Mutating an antibody Fv against a putative snRNP Sm-like protein

The target, a putative snRNP Sm-like protein: MLERGLMGQRPLDILNESLNGPVIVKLKDGRVFRGELQGYDIHMNLVMDKTEEVAEGAVARNIGTVIVRGDNVVYISP

The starting Fv: VH: QVQLVQSGAEVKKPGSSVKVSCKASGGSFSITGVSWVRQAPGQGLEWMGGIFRVFGVINYAQKFQGRVTITADESSAYMELSSLRSEDTAVYYCATAKFTGIGYLSEYWGQGTLVTVSS VL: DIQMTQSPSTLSASVGDRVTITCRASQNIKKYLAWYQQKPGKAPNLLIYKASKLHTGVPSRFSGSGSGTEFTLTISSLQPDDLATYYCQQAYGPPTFGQGTKVEVK

Predicted complex (target, then binder):
């Protein structure tokens, strides 16, 4: 019974599906980053690579490798 | 891609310690994790532990708790195994790793370091 | 610990054959499953992660499938270069490997 209930999807499972793949991250200060997800922890701290800041529908700057703290994230989209 | 170069083969006596190094070339360990895996002659792979410096994470397999120490700086990772026994004779691999909050995914492997423990 | 059991332990097949290797987990590991190839005398190479995602540079004849407790690695058309031992590894908890499947090419 309990083991069947453990098959539910967790937020980390959604992140795992994006590992080595594209993600879009909205930050609390309004910035939007898109890049490749390279790692994460249980607090949703993220390591991203090939990261671009997007502003007004266009690339505002190339960031490259960045660590995004989970407490600054509004949403993460695969 | 990043290449990992490990320290050379070692011959050790029982009861001593070994420290295997793993140097990154074309990359670093500042945001890339490291996984350590060993393989006894003719045997399968056995995970020993890993480190993900950027999140302050170090994990050890239960079997090696108390005997293994894993450290890293930006360019190098180290695995030290103490109180060596003959059954610790194995090839020791480092690998770059992605940390997924739960586990480690070993992506790019070093060439291996043979550690022989004999009297 | 999550135990990983592979079958078969050894198989022998001809060039061009379809080869299937099975990996079973002792508990539900969702899609936290990787496959590694180790050629004789060499370090392992990552082939597949997230159960079915090919790692960079891996030939398309390799594929993976499964979720939960049952996983397969398939080589659609075996090549001489595929002589190796194949290992599954779960990453749902502290990593553990299957015992390996040795593939011999005739």
């Amino acid at each position: 019974m309990l083991e069947r209930g453990l098959m539910g999807q967790r937020p980390l499972d959604i992140l795992n599906e994006s590992l080595n793949g594209p993600v879009i991250v909205k930050l609390k200060d309004g910035r939007v980053f898109r890049g490749e997800l390279q790692g994460y922890d249980i607090h949703m701290n993220l390591v991203m690579d090939k990261t671009e800041e997007v502003a007004e529908g266009a690339v505002a700057r190339n960031i490259g490798t960045v660590i995004v703290r989970g407490d600054n994230v509004v949403y993460i989209s695969p | 891609q990043v290449q990992l170069v490990q320290s050379g083969a070692e011959v050790k006596k029982p009861g001593s310690s070994v420290k295997v190094s793993c140097k990154a070339s074309g990359g670093s360990f500042s945001i890339t994790g490291v996984s350590w895996v060993r393989q006894a002659p003719g045997q399968g792979l056995e995970w020993m532990g890993g480190i993900f410096r950027v999140f302050g994470v170090i994990n050890y397999a239960q079997k090696f708790q108390g005997r293994v120490t894993i450290t890293a700086d930006e360019s190098s990772a180290y695995m030290e195994l103490s109180s060596l026994r003959s059954e610790d004779t194995a090839v020791y691999y480092c690998a770059t790793a992605k940390f997924t909050g739960i586990g480690y995914l070993s992506e790019y492997w070093g060439q291996g370091t043979l550690v022989t423990v004999s009297s | 610990d999550i135990q990983m059991t592979q079958s078969p332990s050894t198989l022998s097949a001809s060039v061009g054959d379809r080869v299937t290797i099975t990996c079973r987990a002792s508990q539900n590991i969702k899609k936290y499953l990787a496959w590694y190839q180790q050629k004789p005398g060499k370090a392992p190479n990552l082939l597949i992660y997230k159960a079915s995602k090919l790692h960079t540079g891996v030939p398309s004849r390799f594929s993976g499938s499964g979720s939960g407790t049952e996983f397969t690695l398939t080589i659609s058309s075996l090549q001489p270069d595929d002589l190796a031992t194949y290992y599954c590894q779960q990453a749902y908890g502290p990593p553990t490997f299957g015992q390996g499947t040795k593939v011999e090419v005739k």

The site spanned a target helix and neighbouring strands. Heavy CDR3 made backbone hydrogen bonds with target Y40, heavy CDR1 and CDR2 covered the surface around target V47 and I67, and the light chain met the polar stretch from target R10 to N20.

Numbering is sequential within each chain. All structures were predicted, and every effect came from comparing computed interfaces, with nothing measured. The parent means the best design at the time.

The first design was heavy F55Y, at a phenylalanine lying against target Y40, D41, N45, L46 and V47. With this mutation, predicted binding came out weaker than for the parent. No reliable pose emerged, though the added hydroxyl may have been costly to bury.

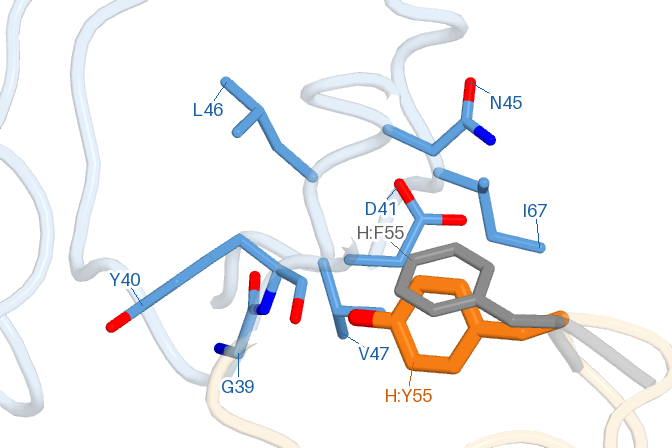
Heavy F55Y near target Y40, N45 and V47, with the old side chain gray, the new one orange and target residues blue. Throughout, dashed lines are the polar contacts of just the one model drawn; the text follows the consensus of the predictions, so the two can differ.

Heavy T100I replaced a threonine that touched target L19 and Y40 and made a backbone hydrogen bond to the latter. Relative to the parent, it left the modelled association about the same and was not kept. Isoleucine retained the packing without that bond, suggesting some latitude here.

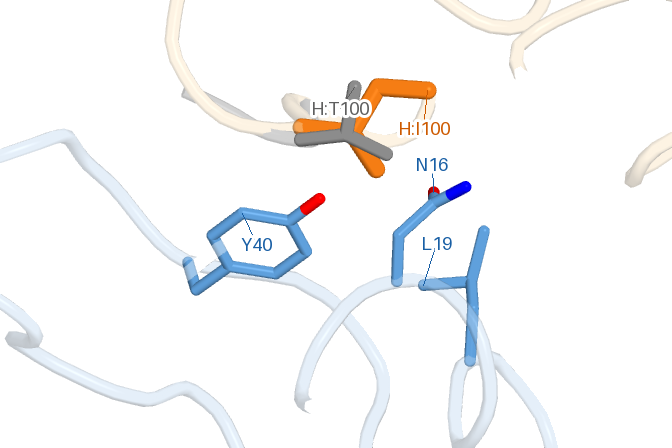
Heavy T100I beside target L19 and Y40.

Heavy I31N changed a residue resting on target V47, T65 and I67. This variant was predicted to bind less strongly than the parent. Its placement was uncertain, but a polar amide probably suited that largely hydrophobic patch poorly.

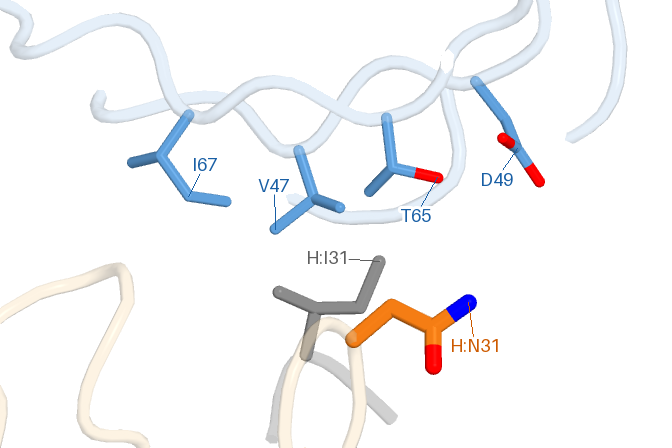
Heavy I31N beside target V47, T65 and I67.

Heavy I102E came with light K50H. The isoleucine had no consistent contact, while the lysine lay against target E17 and hydrogen-bonded to the backbone of target E17 and L19. The predicted result was an improvement in binding, and this became the parent. Light H50 touched target N16 and E17, hydrogen-bonding to the former, and light K53 took up the target E17 backbone. Heavy E102 had no steady partner in this model. The rearranged hydrogen bonds may have helped, but neither mutation was tested alone.

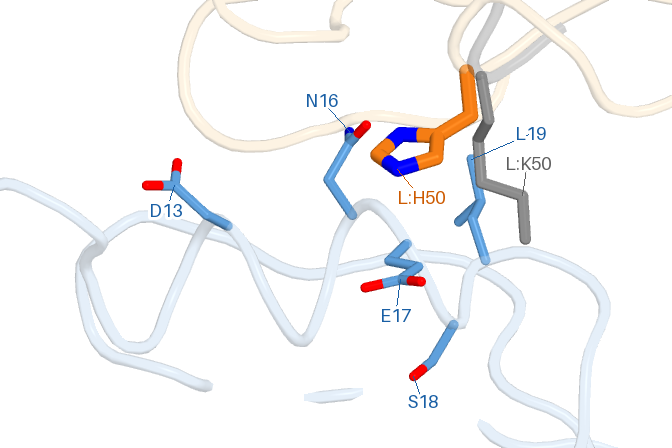
Light K50H near target N16, E17 and L19.

The next design combined heavy F55Y, at the ring against target Y40 and V47, with light K53L, at the lysine now bonded to the target E17 backbone. It behaved in the model as a poorer binder than the parent. The tyrosine hydrogen-bonded to the backbone of target G39 and Y40 but lost target L46, and the leucine only grazed target E17. The new bonds apparently did not repay the losses.

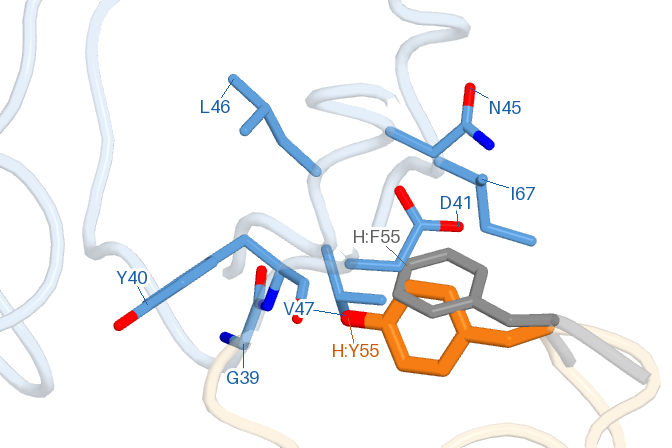
Heavy F55Y near target G39, Y40 and L46.

Light A91G altered a CDR3 residue with no regular target contact. In this variant, predicted recognition was better, and the mutation was carried forward. Glycine made no contact either, so the contacts did not explain the gain.

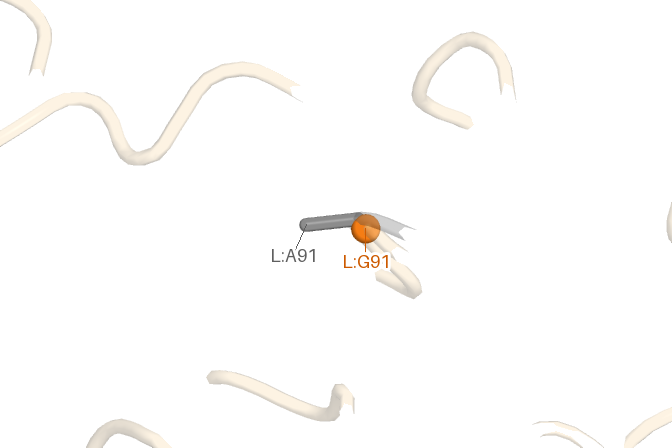
Light A91G, with no target residue close enough to draw.

Heavy I58T was paired with light Y32L. The isoleucine had no steady contact, whereas the tyrosine lay against target D13 and N16 and hydrogen-bonded to target D13 and the L12 backbone. With both mutations, computed binding came out far weaker than for the parent. Light L32 kept only the packing against target N16, and heavy T58 engaged nothing, making the loss of the tyrosine the likelier cause.

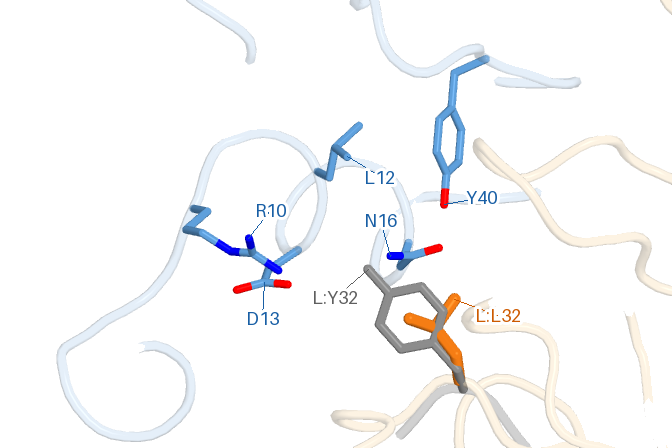
Light Y32L beside target L12, D13 and N16.

Heavy F99Y, light N28D and light Y92T came together. Heavy F99 paired its backbone with target Y40 and touched target D41, while light N28 and Y92 brushed target R4 and R10, respectively. Relative to the parent, the set strengthened the predicted association, and all three were kept. Heavy Y99 preserved the old contacts, and both light positions lost their marginal ones. Packing shifted elsewhere, with heavy I31 moving from target V47 to I67 and heavy V54 replacing heavy F52 on target V47. No single mutation could be credited.

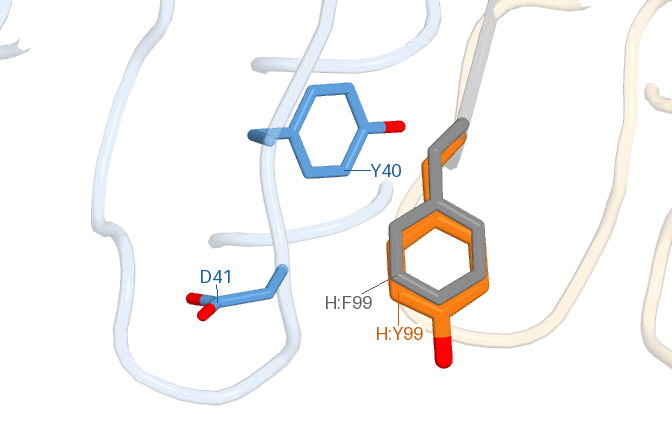
Heavy F99Y beside target Y40 and D41.

Light Y49W enlarged a framework residue resting against target N20. The variant was predicted to bind far less strongly than the parent. Tryptophan reached both target L19 and N20, but heavy L105 lost its contact with target L19. The larger ring may have disrupted the fit where the two chains met the target.

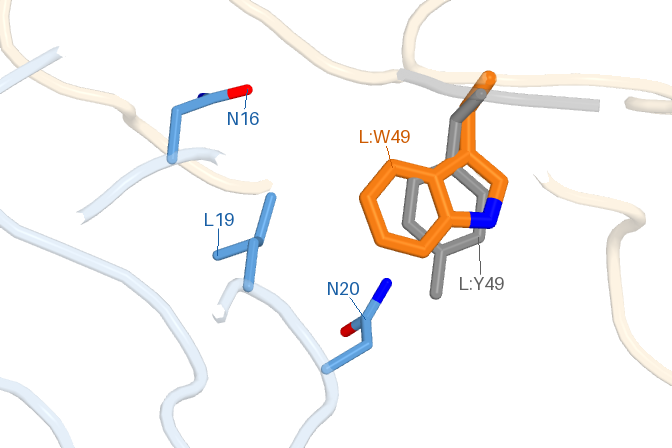
Light Y49W near target N16, L19 and N20.

Heavy I58T was then tried alone, again at a position without steady contacts. The computed result was essentially no change in binding, and the parent stayed. Threonine also remained off the target, which pointed further to light Y32L as the cause of the earlier pair's loss.

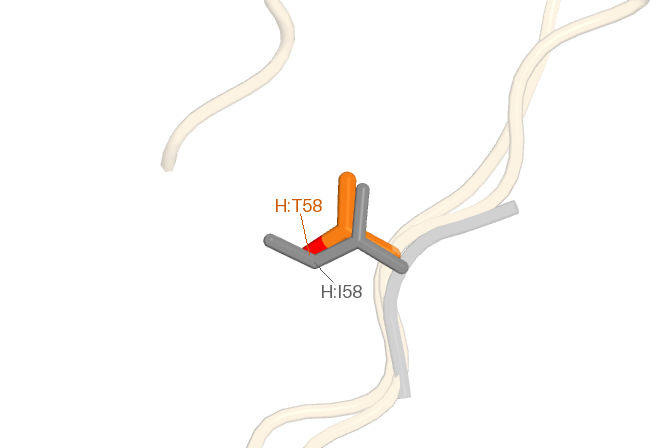
Heavy I58T, with no target residue in drawing range.

Heavy F52S removed a ring that had originally touched target V47 but no longer did so consistently. The variant behaved as an improved binder in the prediction and became the parent. Serine added no contact, leaving the reason unclear.

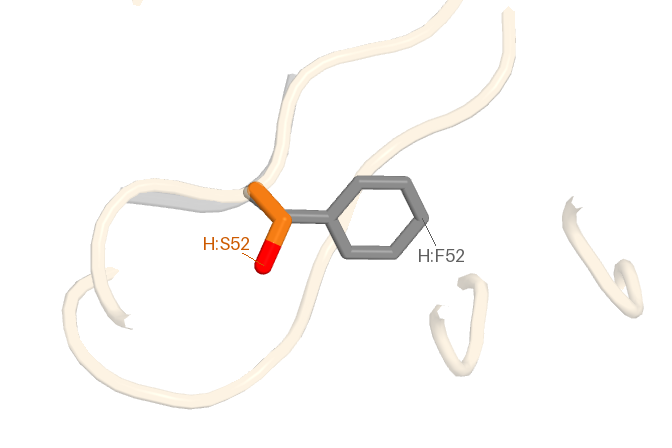
Heavy F52S, with no target residue near enough to show.

Heavy K98T shortened a lysine that lay along target L19, N20 and Q38 and hydrogen-bonded to the latter two. In this variant, modelled recognition was far poorer. Threonine held no steady contact, and the Fv adopted a different pose. The lysine's reach and terminal amine probably helped set the docking geometry.

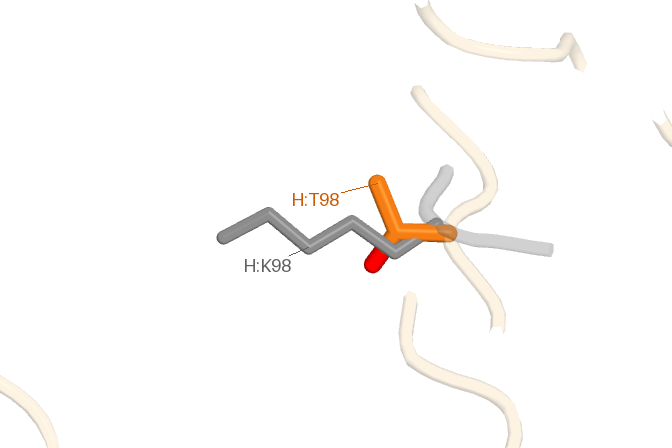
Heavy K98T, with the old binder laid onto the new pose and no target residue close enough to draw.

Heavy F55W, heavy Y99F and light Y32D changed three aromatics, respectively on the target strands around N45, beside target D41, and against target D13 and N16. With these mutations, predicted binding came out far weaker than for the parent. There was no dependable pose to apportion blame, although an aspartate near target D13 could have been repelled and tryptophan could have been too bulky.

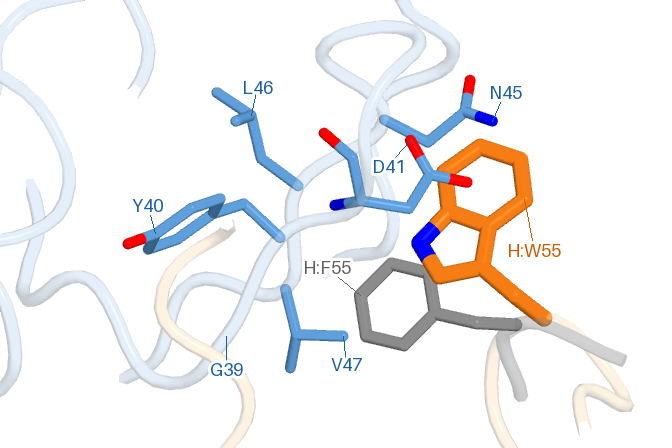
Heavy F55W near target Y40, N45 and V47, with the variant laid onto the parent's pose.

Heavy Y99I replaced the residue that touched target D41 and paired with the target Y40 backbone. Relative to the parent, it weakened the computed association. The backbone bond survived, but the packing on target D41 went, as did a salt bridge that heavy E102 had by then formed with target R10. An aromatic ring probably seated this loop better than a branched aliphatic side chain.

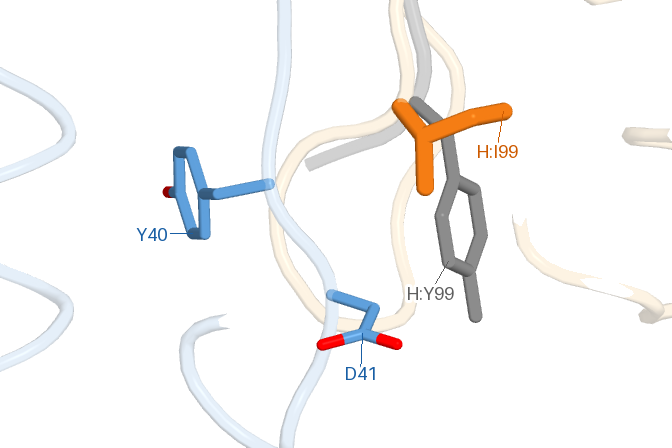
Heavy Y99I beside target Y40 and D41.

Heavy E102R, light Y32L and light H50K altered the glutamate paired with target R10, the tyrosine bonded to target D13 and the histidine bonded to target N16. The variant was predicted to bind much less strongly than the parent. All three interactions disappeared. Heavy R102 merely grazed target I42, and light K50 returned to the backbone of target E17 and L19 while light K53 lost its bond. The charge reversal may have hurt, but light Y32L was already suspect.

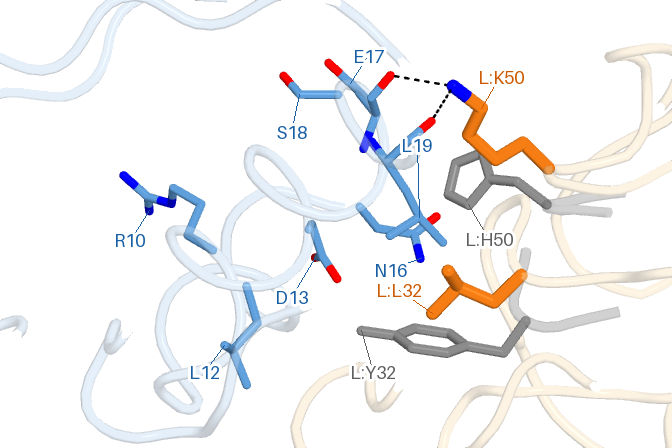
Light H50K and Y32L near target D13, N16 and E17.

Heavy F55R and heavy G101R replaced the ring on the target strands and the glycine whose backbone bonded to target Y40. The predicted result was a large loss of binding. The complex could not be placed with confidence; long, charged side chains plausibly fitted neither the ring's site nor the close backbone approach.

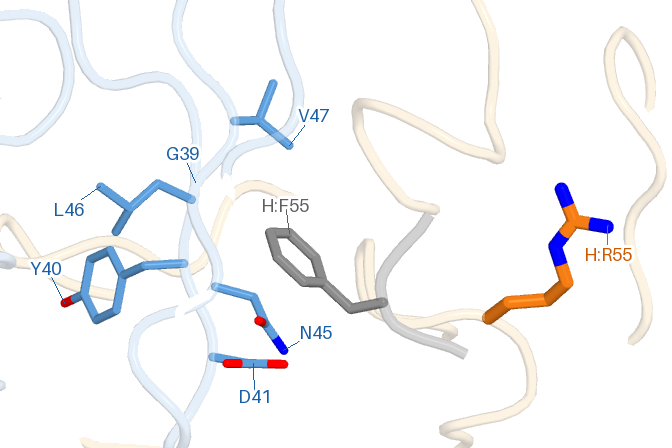
Heavy F55R near target Y40, D41 and V47, with the variant superposed on the parent's pose.

Light K30W and light Y32Q changed two partners of target D13: the lysine, which formed a salt bridge to it despite lying near target R10, and the hydrogen-bonding tyrosine. The variant behaved in the model as a severely compromised binder. No trustworthy pose resulted, but giving up both interactions probably outweighed any relief of charge repulsion.

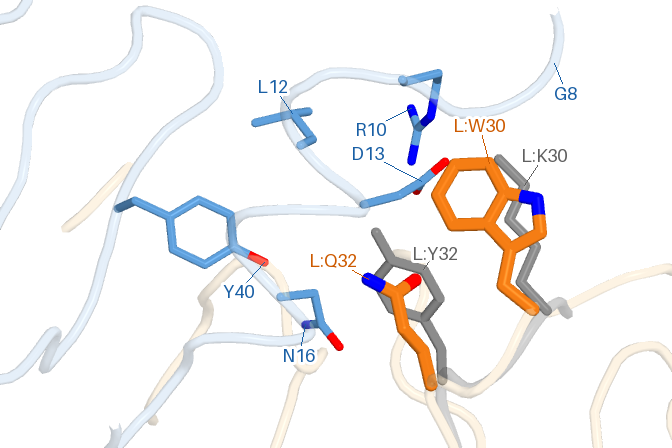
Light K30W and Y32Q near target R10, D13 and N16, with the variant laid onto the parent's pose.

Heavy Y99F and heavy G101A, at the residues backbone-paired with target Y40, were combined with light Y32W, at the ring against target D13 and N16. In this variant, predicted recognition was far poorer than for the parent. The pose was unresolved. An added methyl might have crowded the backbone pairing, and tryptophan lacked the tyrosine's hydroxyl, but the effects could not be separated.

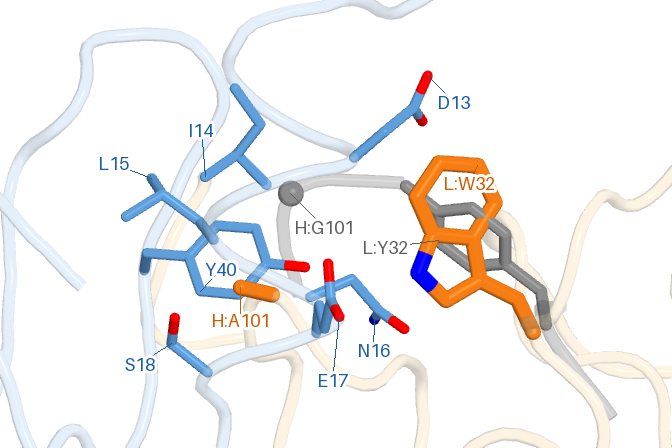
Heavy G101A and light Y32W near target D13, N16 and Y40, with the variant superposed on the parent's pose.

The best design was the parent established by heavy F52S, predicted to bind far better than the start and modelled with a confident interface. It carried heavy F52S, F99Y and I102E with light N28D, K50H, A91G and Y92T.

Its sequence: VH: QVQLVQSGAEVKKPGSSVKVSCKASGGSFSITGVSWVRQAPGQGLEWMGGISRVFGVINYAQKFQGRVTITADESSAYMELSSLRSEDTAVYYCATAKYTGEGYLSEYWGQGTLVTVSS VL: DIQMTQSPSTLSASVGDRVTITCRASQDIKKYLAWYQQKPGKAPNLLIYHASKLHTGVPSRFSGSGSGTEFTLTISSLQPDDLATYYCQQGTGPPTFGQGTKVEVK

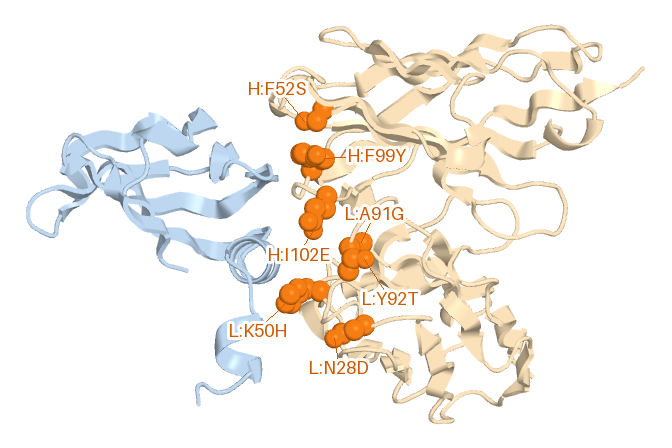
The whole final complex, with the target pale blue, the binder pale orange and side chains that differ from the start as orange spheres.

Along the target strands, the predictions favored hydrophobic heavy I31, phenylalanine at heavy 55, and a long heavy K98 reaching target N20 and Q38. The backbone pairing with target Y40 did best with an aromatic at heavy 99 and with heavy G101, although the glycine was only changed in combinations. Along the helix they favored light K30 and Y32 on target D13, light H50 on target N16 and light K53 on the target E17 backbone, with heavy E102 opposite target R10, all likewise inferred from combined mutations.

Smaller residues were favored at heavy 52 and light 91 without any new contact, while heavy 58 and 100 tolerated the substitutions tried. The changes to avoid, by these predictions, were adding polarity at heavy 31 or 55, shortening heavy K98, enlarging light Y49 and replacing light Y32, since every design lacking that tyrosine fared far worse.